The target is a coil containing protein from Caudoviricetes.

Target sequence: MSKWFATISCGNGMTKWELIEEPDYDSAEKWAREDCIDFASSYGYYQDLDHFGDYDQLYREDSWCDGEEDYMDIAELDYFVVEYDPEEHDGYL

Starting antibody Fv, with VH and VL each numbered sequentially: VH: QVQLVQSGAEVKKPGSSVKVSCKASGGTIRRHYVSWVRQAPGQGLEWMGGIFPIYGTINYAQKFQGRVTITADESTSTAYMELSSLRSEDTAVYYCARSRRGSIITQEMVVWGQGTMVTVSS VL: QSVLTQPPSVSGAPGQRVTISCTGGNSNIKAINIFHWYQQLPGAAPKLLIYGNRRRASGVPDRFSGSQSGTSASLAITGLQADDEADYYCQSRQLLTGLSFFGGGTQLTVL

Folding the sequences together gives this model.
Amino acid sequence: MSKWFATISCGNGMTKWELIEEPDYDSAEKWAREDCIDFASSYGYYQDLDHFGDYDQLYREDSWCDGEEDYMDIAELDYFVVEYDPEEHDGYL
Amino acid sequence: QVQLVQSGAEVKKPGSSVKVSCKASGGTIRRHYVSWVRQAPGQGLEWMGGIFPIYGTINYAQKFQGRVTITADESTSTAYMELSSLRSEDTAVYYCARSRRGSIITQEMVVWGQGTMVTVSS
Amino acid sequence: QSVLTQPPSVSGAPGQRVTISCTGGNSNIKAINIFHWYQQLPGAAPKLLIYGNRRRASGVPDRFSGSQSGTSASLAITGLQADDEADYYCQSRQLLTGLSFFGGGTQLTVL
Repeated sequence: MSKWFATISCGNGMTKWELIEEPDYDSAEKWAREDCIDFASSYGYYQDLDHFGDYDQLYREDSWCDGEEDYMDIAELDYFVVEYDPEEHDGYL
Repeated sequence: QVQLVQSGAEVKKPGSSVKVSCKASGGTIRRHYVSWVRQAPGQGLEWMGGIFPIYGTINYAQKFQGRVTITADESTSTAYMELSSLRSEDTAVYYCARSRRGSIITQEMVVWGQGTMVTVSS
Repeated sequence: QSVLTQPPSVSGAPGQRVTISCTGGNSNIKAINIFHWYQQLPGAAPKLLIYGNRRRASGVPDRFSGSQSGTSASLAITGLQADDEADYYCQSRQLLTGLSFFGGGTQLTVL
């Protein structure tokens, strides 16, 4: 197990930081991506791969307007993961 | 489908100022980080600064601090970059670029304007 | 000031794998750095390839990949094609300061 530092945003300006324990980068990145989707859902943003076909786009459920995407509240996933360094990262945790 | 359309080429004298506009068409700038990047002929990319209008965040590269002013007009979806006290070394193509929506953390440059050539000559 | 070093040029034959390094200096060690990669074809504006260290931009084929370790990043291109001949730039965005820096650029030649 290694420690990772993740920065996660829900696309509406809310940001959080997480300390992750995962065996490698790919596992930590997958965790962070799933947590980013979950974090966005707490603000009402959900994936709709059938309509957008972009894994990184989310929409606010109460703003759905068929054929009028310009009026919908759409957010994109915003996260990254790096190896944990307590000297740089503990100030955010 | 969003496009960033920049103002036309300019020829300036040393000591003057230039203000380049960057208008979003088919989209907006309010929830996006708008970056300014220049490229002198035959040279690499150089980040100048950027603005995130909804949050009022403005960043300037240290090299340009004091000479560059970056602003946005959300009602027209237009960002502006003004560079003062121009020198011949400021001759470059000036680009604007827009991030993904809500990109507070990464602020990557997804959509680029066509570039504005600014020539500074005596 | 650019604190990111890229090799001035790299080359490879069609179908091969190449990597382009982006090496940060000492001033990058104590900042959280987020790496992006751009492709610039002659006479064109740059195009985003990789953002957030390893995430591919929309429409970018999976033969382009990014990696990051500490203050350094790397772009890998597999299945090299003639159309990959371009200039490639890394960018580091520093989370704490809000500042960004470009590497000096790498000219990729496909032989």

All structures and effects on binding described here are computed estimates, and none has been tested by experiment.

## Design 1: VH I105F

With VH I105F in place, predicted binding is weaker than for the starting design. The mutation puts a larger, aromatic side chain in CDR-H3. Neither version settles into a reliable position on the target, so contacts cannot explain the difference.

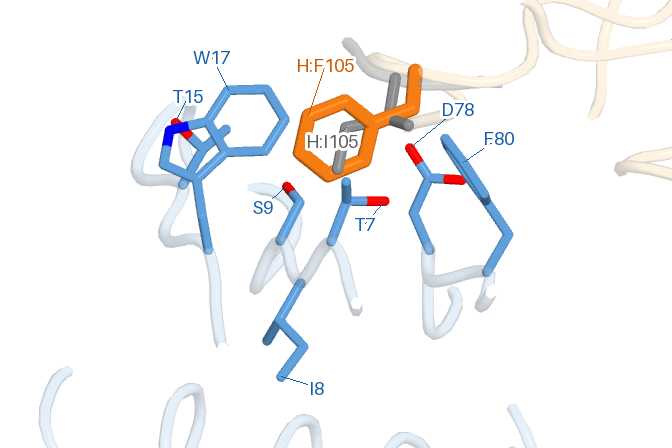
VH I105F near target T7, W17 and F80, with the old side chain in gray, the new one in orange and target residues in blue. Throughout, dashed lines are the polar contacts of just the one model drawn; the text follows the consensus of the predictions, so the two can differ.

## Design 2: VL R55K

VL R55K is predicted to bind more loosely than the starting design. This CDR-L2 mutation keeps the positive charge but gives up arginine's broad hydrogen-bonding group. The binding mode remains uncertain, leaving the cause open.

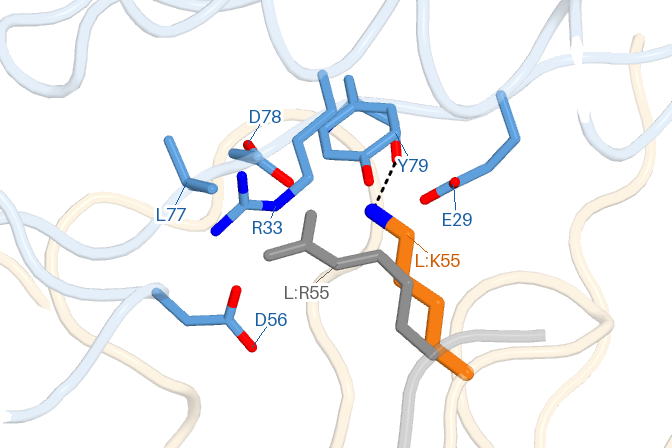
VL R55K with target E29, L77 and Y79.

## Design 3: VH I104R and VL R55L

Together, VH I104R and VL R55L are expected to weaken binding. CDR-H3 gains a positive charge and CDR-L2 loses one, again without a dependable placement on the target. The starting design remains the best so far.

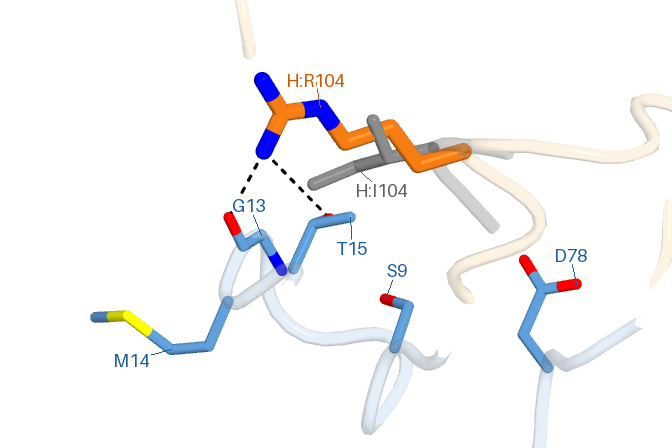
VH I104R with target S9, G13, T15 and D78.

## Design 4: VH G102K

If the binder carries VH G102K, the complex is predicted to form far more readily, and the Fv now has a well-defined placement. Where CDR-H3 had no side chain, lysine forms a salt bridge with target D70, hydrogen bonds to Y45 and the G11 backbone, and packs against G11 and M72. Its long stem and charged tip probably anchor the loop on this acidic target. This becomes the best design so far.

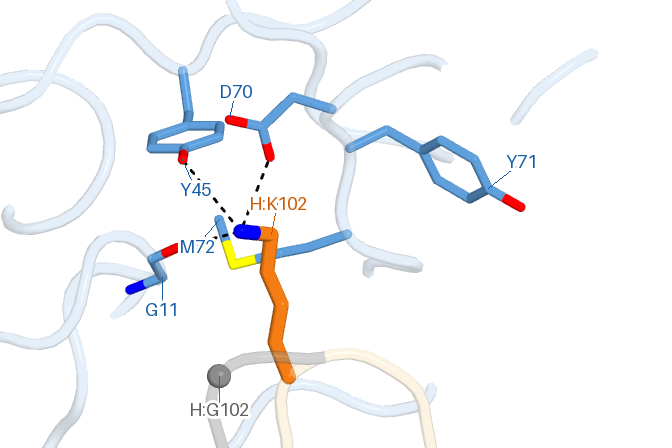
VH G102K with target G11, Y45, D70 and M72.

## Design 5: VL I32V

By the model's reckoning, VL I32V binds about as well as the best design so far. In CDR-L1, isoleucine lies against target F5, F80, H89 and Y92, and the shorter valine keeps all but H89. VH R31 also stops packing against target E68. These losses appear to cost little, but the mutation is not kept.

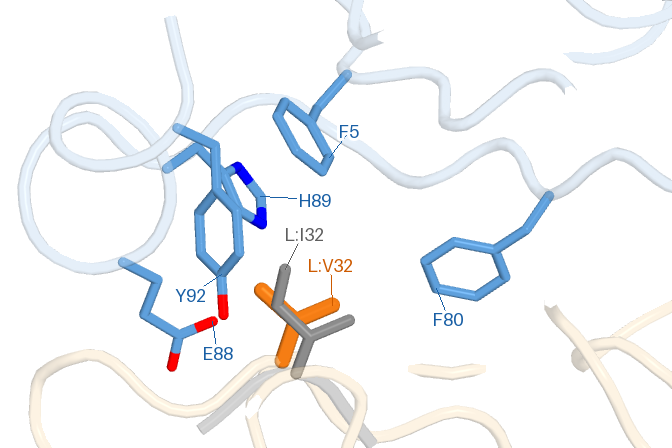
VL I32V with target F5, F80, H89 and Y92.

## Design 6: VH R100M and VL R55V

Following VH R100M and VL R55V, predicted affinity falls sharply, and the placement becomes uncertain again. Before the mutations, VH R100 in CDR-H3 forms a salt bridge with target D78 and hydrogen bonds to the E76 and L77 backbone. VL R55 bonds to the backbone of target L77 and Y79 and rests against Y79. Neither nonpolar side chain can supply these bonds, though the blame cannot be divided between them.

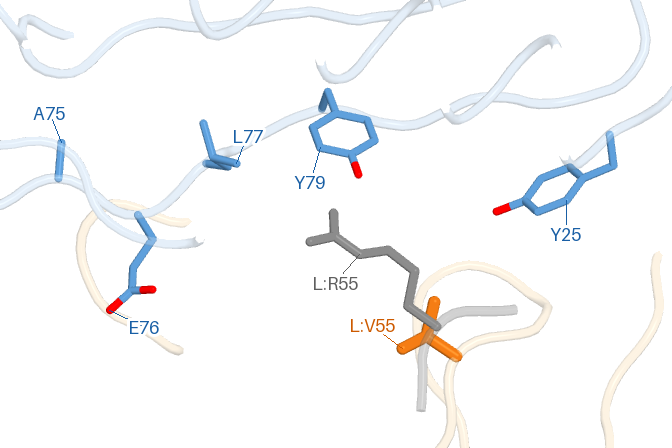
VL R55V with target E76, L77 and Y79.

## Design 7: VH Y55R

With VH Y55R in place, modeled binding is weaker than for the best design so far. The CDR-H2 tyrosine packs against the target loop at N12 and G13, which arginine only grazes. A flat ring probably covers this loop better, and the added charge finds no acidic partner.

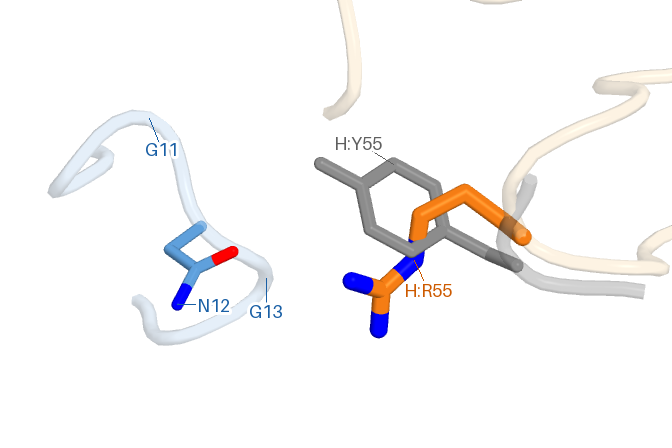
VH Y55R with target G11, N12 and G13.

## Design 8: VH K102G and VH T106R

The pair VH K102G and VH T106R is predicted to bind much more loosely than the best design so far, with no reliable placement. Glycine removes the lysine's links to target G11, Y45 and D70. Arginine replaces a CDR-H3 threonine whose backbone and side chain both hydrogen bond to target D78. Design 4 suggests that losing the lysine could suffice, so the effect of T106R itself is unclear.

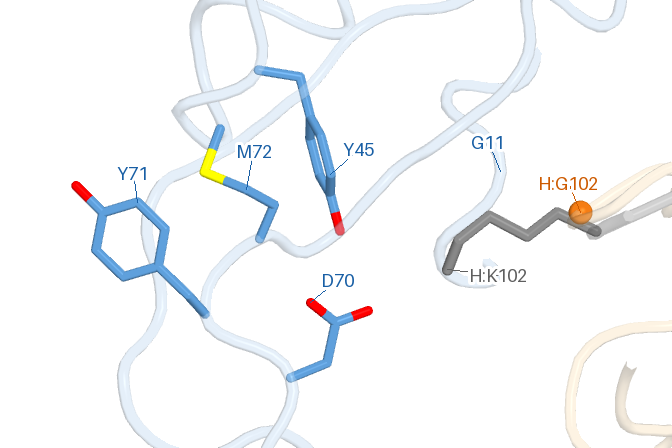
VH K102G with target G11, Y45, D70 and M72.

## Design 9: VL I32Y and VL N53V

VL I32Y with VL N53V is expected to leave binding about unchanged. Tyrosine keeps target Y92 and reaches E88 but leaves F5, F80 and H89. In CDR-L2, valine packs against target F80, which asparagine only brushes. VL K30 gains contact with target E88, while VH I105 loses F80 and VH T106 loses its side-chain bond to D78. Gains and losses may cancel, and neither mutation is kept.

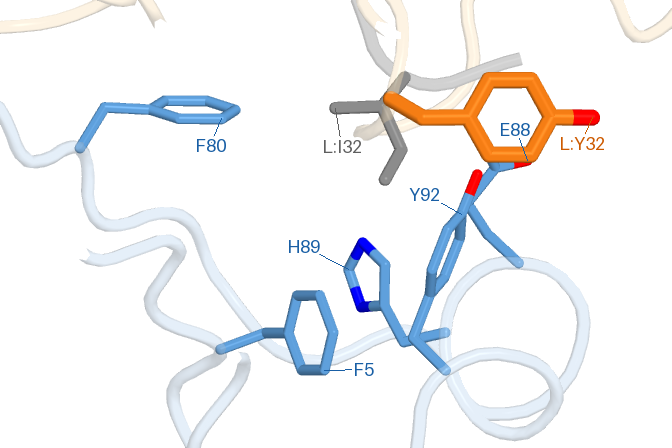
VL I32Y with target F5, F80, E88 and Y92.

## Design 10: VH T28A and VH R101E

If the binder takes on VH T28A and VH R101E, the complex is predicted to form less readily. Both original residues hold target E68, T28 in CDR-H1 by a hydrogen bond and R101 in CDR-H3 by a salt bridge. Alanine makes no lasting contact, and glutamate retains only a hydrogen bond to target Y71. VH R31 also loses its salt bridge to target D70. Reversing a charge beside this acidic loop is a plausible cause, but neither mutation is tested alone.

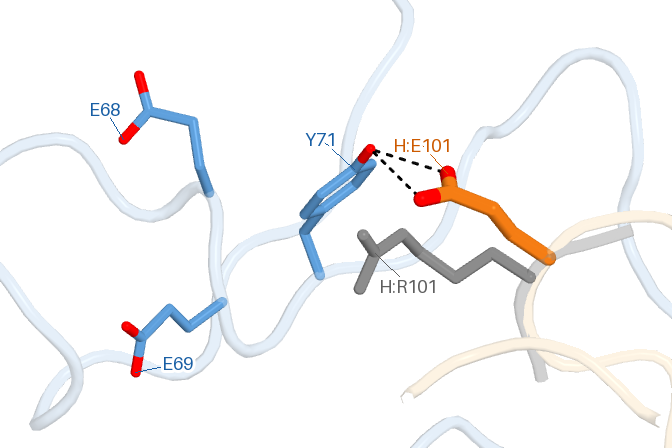
VH R101E with target E68, E69 and Y71.

## Design 11: VH R100K

By the model's reckoning, VH R100K is a stronger binder than the best design so far. Lysine keeps the salt bridge to target D78 and packs against E76 and D78, while giving up arginine's backbone bonds to E76 and L77. VH R31 gains a bond to the target E68 backbone, and VL I32 reaches target W17. The slimmer side chain may let the Fv seat better, although the contacts do not settle this. The mutation is carried forward.

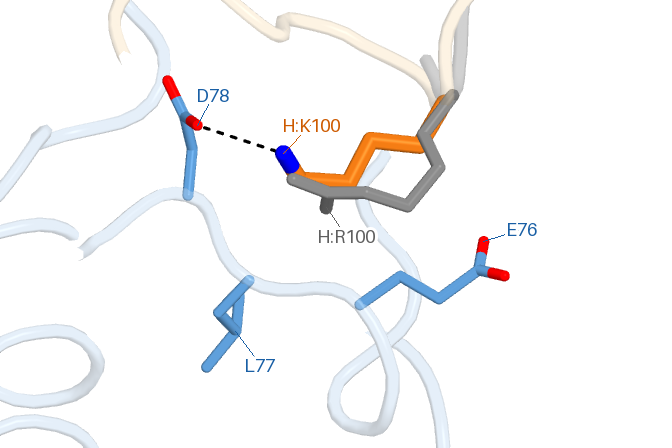
VH R100K with target E76, L77 and D78.

## Design 12: VH Y55V and VH I104L

Following VH Y55V and VH I104L, predicted affinity drops steeply and the Fv shifts on the target. Valine scarcely reaches target N12 and G13, losing tyrosine's packing and its bond to the G13 backbone. Leucine makes no stable contact, whereas isoleucine packs against target G13 and bonds to D78 through its backbone. VH R31 loses its salt bridge to target D70 and ends up near the like charge of R60. Shape seems to matter at one or both mutated sites.

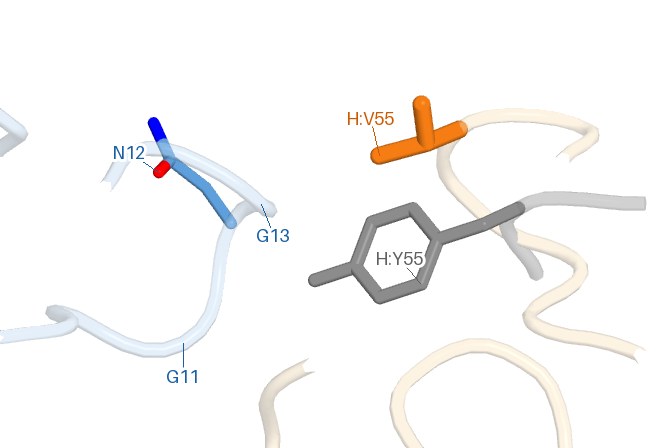
VH Y55V with target G11, N12 and G13.

## Design 13: VL R54D

With VL R54D in place, predicted binding is much weaker than for the best design so far. This CDR-L2 position packs against target Y25 either way, and aspartate even adds a hydrogen bond to it. Further off, VL I32 and VL L95 lose target W17. The local contacts do not explain so large a drop, but an acid here may be repelled by the negatively charged target.

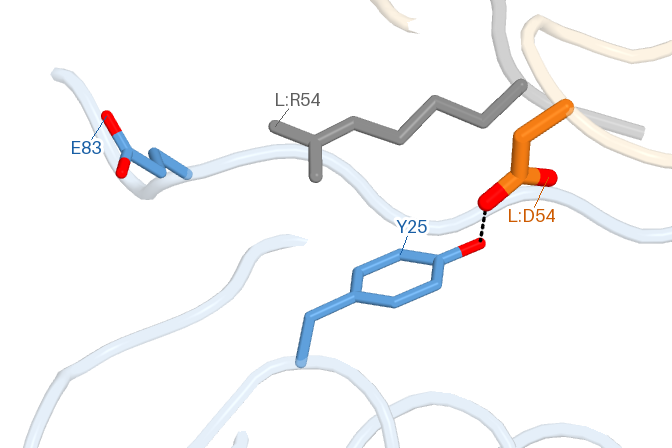
VL R54D with target Y25 and E83.

## Design 14: VH K100R and VL R55K

The combination of VH K100R and VL R55K is predicted to bind more loosely than the best design so far. VH R100 regains its bonds to the target E76 and L77 backbone. VL K55 trades backbone bonds to target L77 and Y79 for a salt bridge with E29 and a bond to the Y79 side chain. VH Y55 and VH T106 lose bonds to target G13 and D78, respectively. Designs 2 and 11 suggest that either mutation could contribute, despite the new salt bridge.

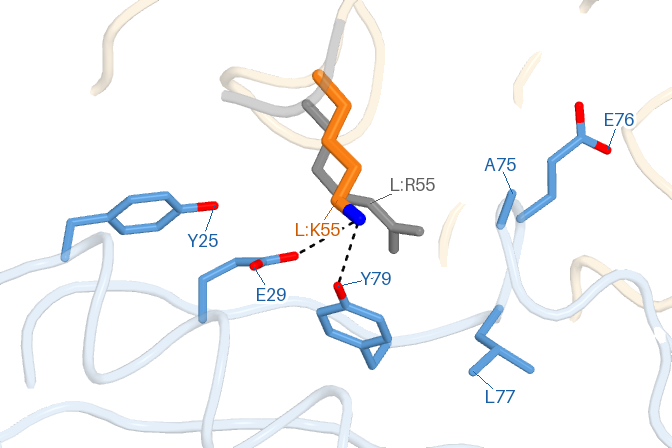
VL R55K with target E29, L77 and Y79.

## Design 15: VL N53D and VL R54P

Together, VL N53D and VL R54P are expected to strengthen binding. Local contacts change little: aspartate only brushes target F80 and V81, and proline still packs against Y25. Elsewhere, VH K102 gains target Y71, VH I105 moves from F80 to Y79, and VL I29 reaches E88, while VL I32 loses W17. Proline may stiffen CDR-L2, but the credit cannot be assigned to either mutation. Evidently VL position 54 can do without a positive charge. Both mutations are kept.

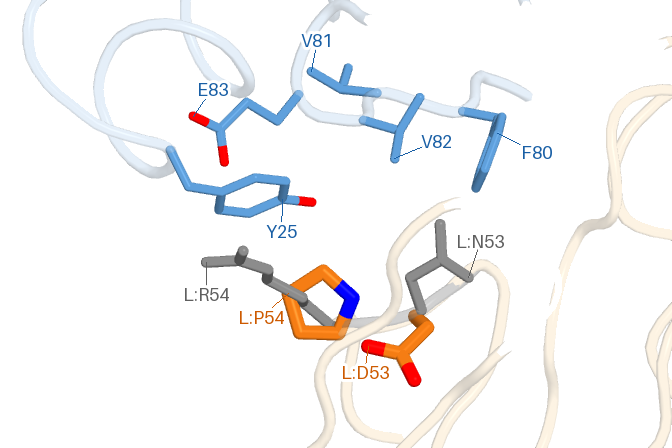
VL N53D and VL R54P with target Y25, F80 and V81.

## Overall best design

Design 15 is the best overall, combining VH R100K, VH G102K, VL N53D and VL R54P. It is predicted to bind far more strongly than the starting design, with a confidently modeled interface.

Final sequence: VH: QVQLVQSGAEVKKPGSSVKVSCKASGGTIRRHYVSWVRQAPGQGLEWMGGIFPIYGTINYAQKFQGRVTITADESTSTAYMELSSLRSEDTAVYYCARSKRKSIITQEMVVWGQGTMVTVSS VL: QSVLTQPPSVSGAPGQRVTISCTGGNSNIKAINIFHWYQQLPGAAPKLLIYGDPRRASGVPDRFSGSQSGTSASLAITGLQADDEADYYCQSRQLLTGLSFFGGGTQLTVL

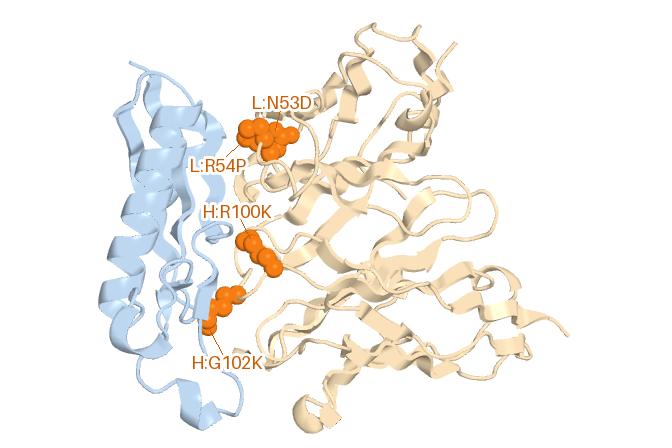
The final complex, with the target in pale blue, the binder in pale orange and side chains that differ from the start as orange spheres.

## What the target wants from a binder

The predictions favor positive charges placed against the target's acidic loops and strand. Lysine at VH 102, reaching target D70, Y45 and G11, gives the clearest gain. Lysine is preferred to arginine at VH 100, beside target D78, which VH 104 to 106 also hold through backbone hydrogen bonds. VH T28, R31 and R101 engage the target loop from D66 to D70.

Elsewhere the models favor tyrosine at VH 55 over target N12 and G13, isoleucine at VH 104 and 105, and arginine at VL 55 against the backbone of target L77 and Y79. VL 32 sits on an aromatic patch formed by target F5, F80 and Y92, and tolerates either isoleucine or valine. Proline at VL 54 suits target Y25, at least alongside VL D53.

The predictions argue against aspartate at VL 54 and arginine at VH 55. On the evidence of paired mutations, they also disfavor an acid at VH 101 and nonpolar residues at VH 100 and VL 55. Added positive charge appears most useful where it meets an acidic partner without displacing existing packing or backbone bonds.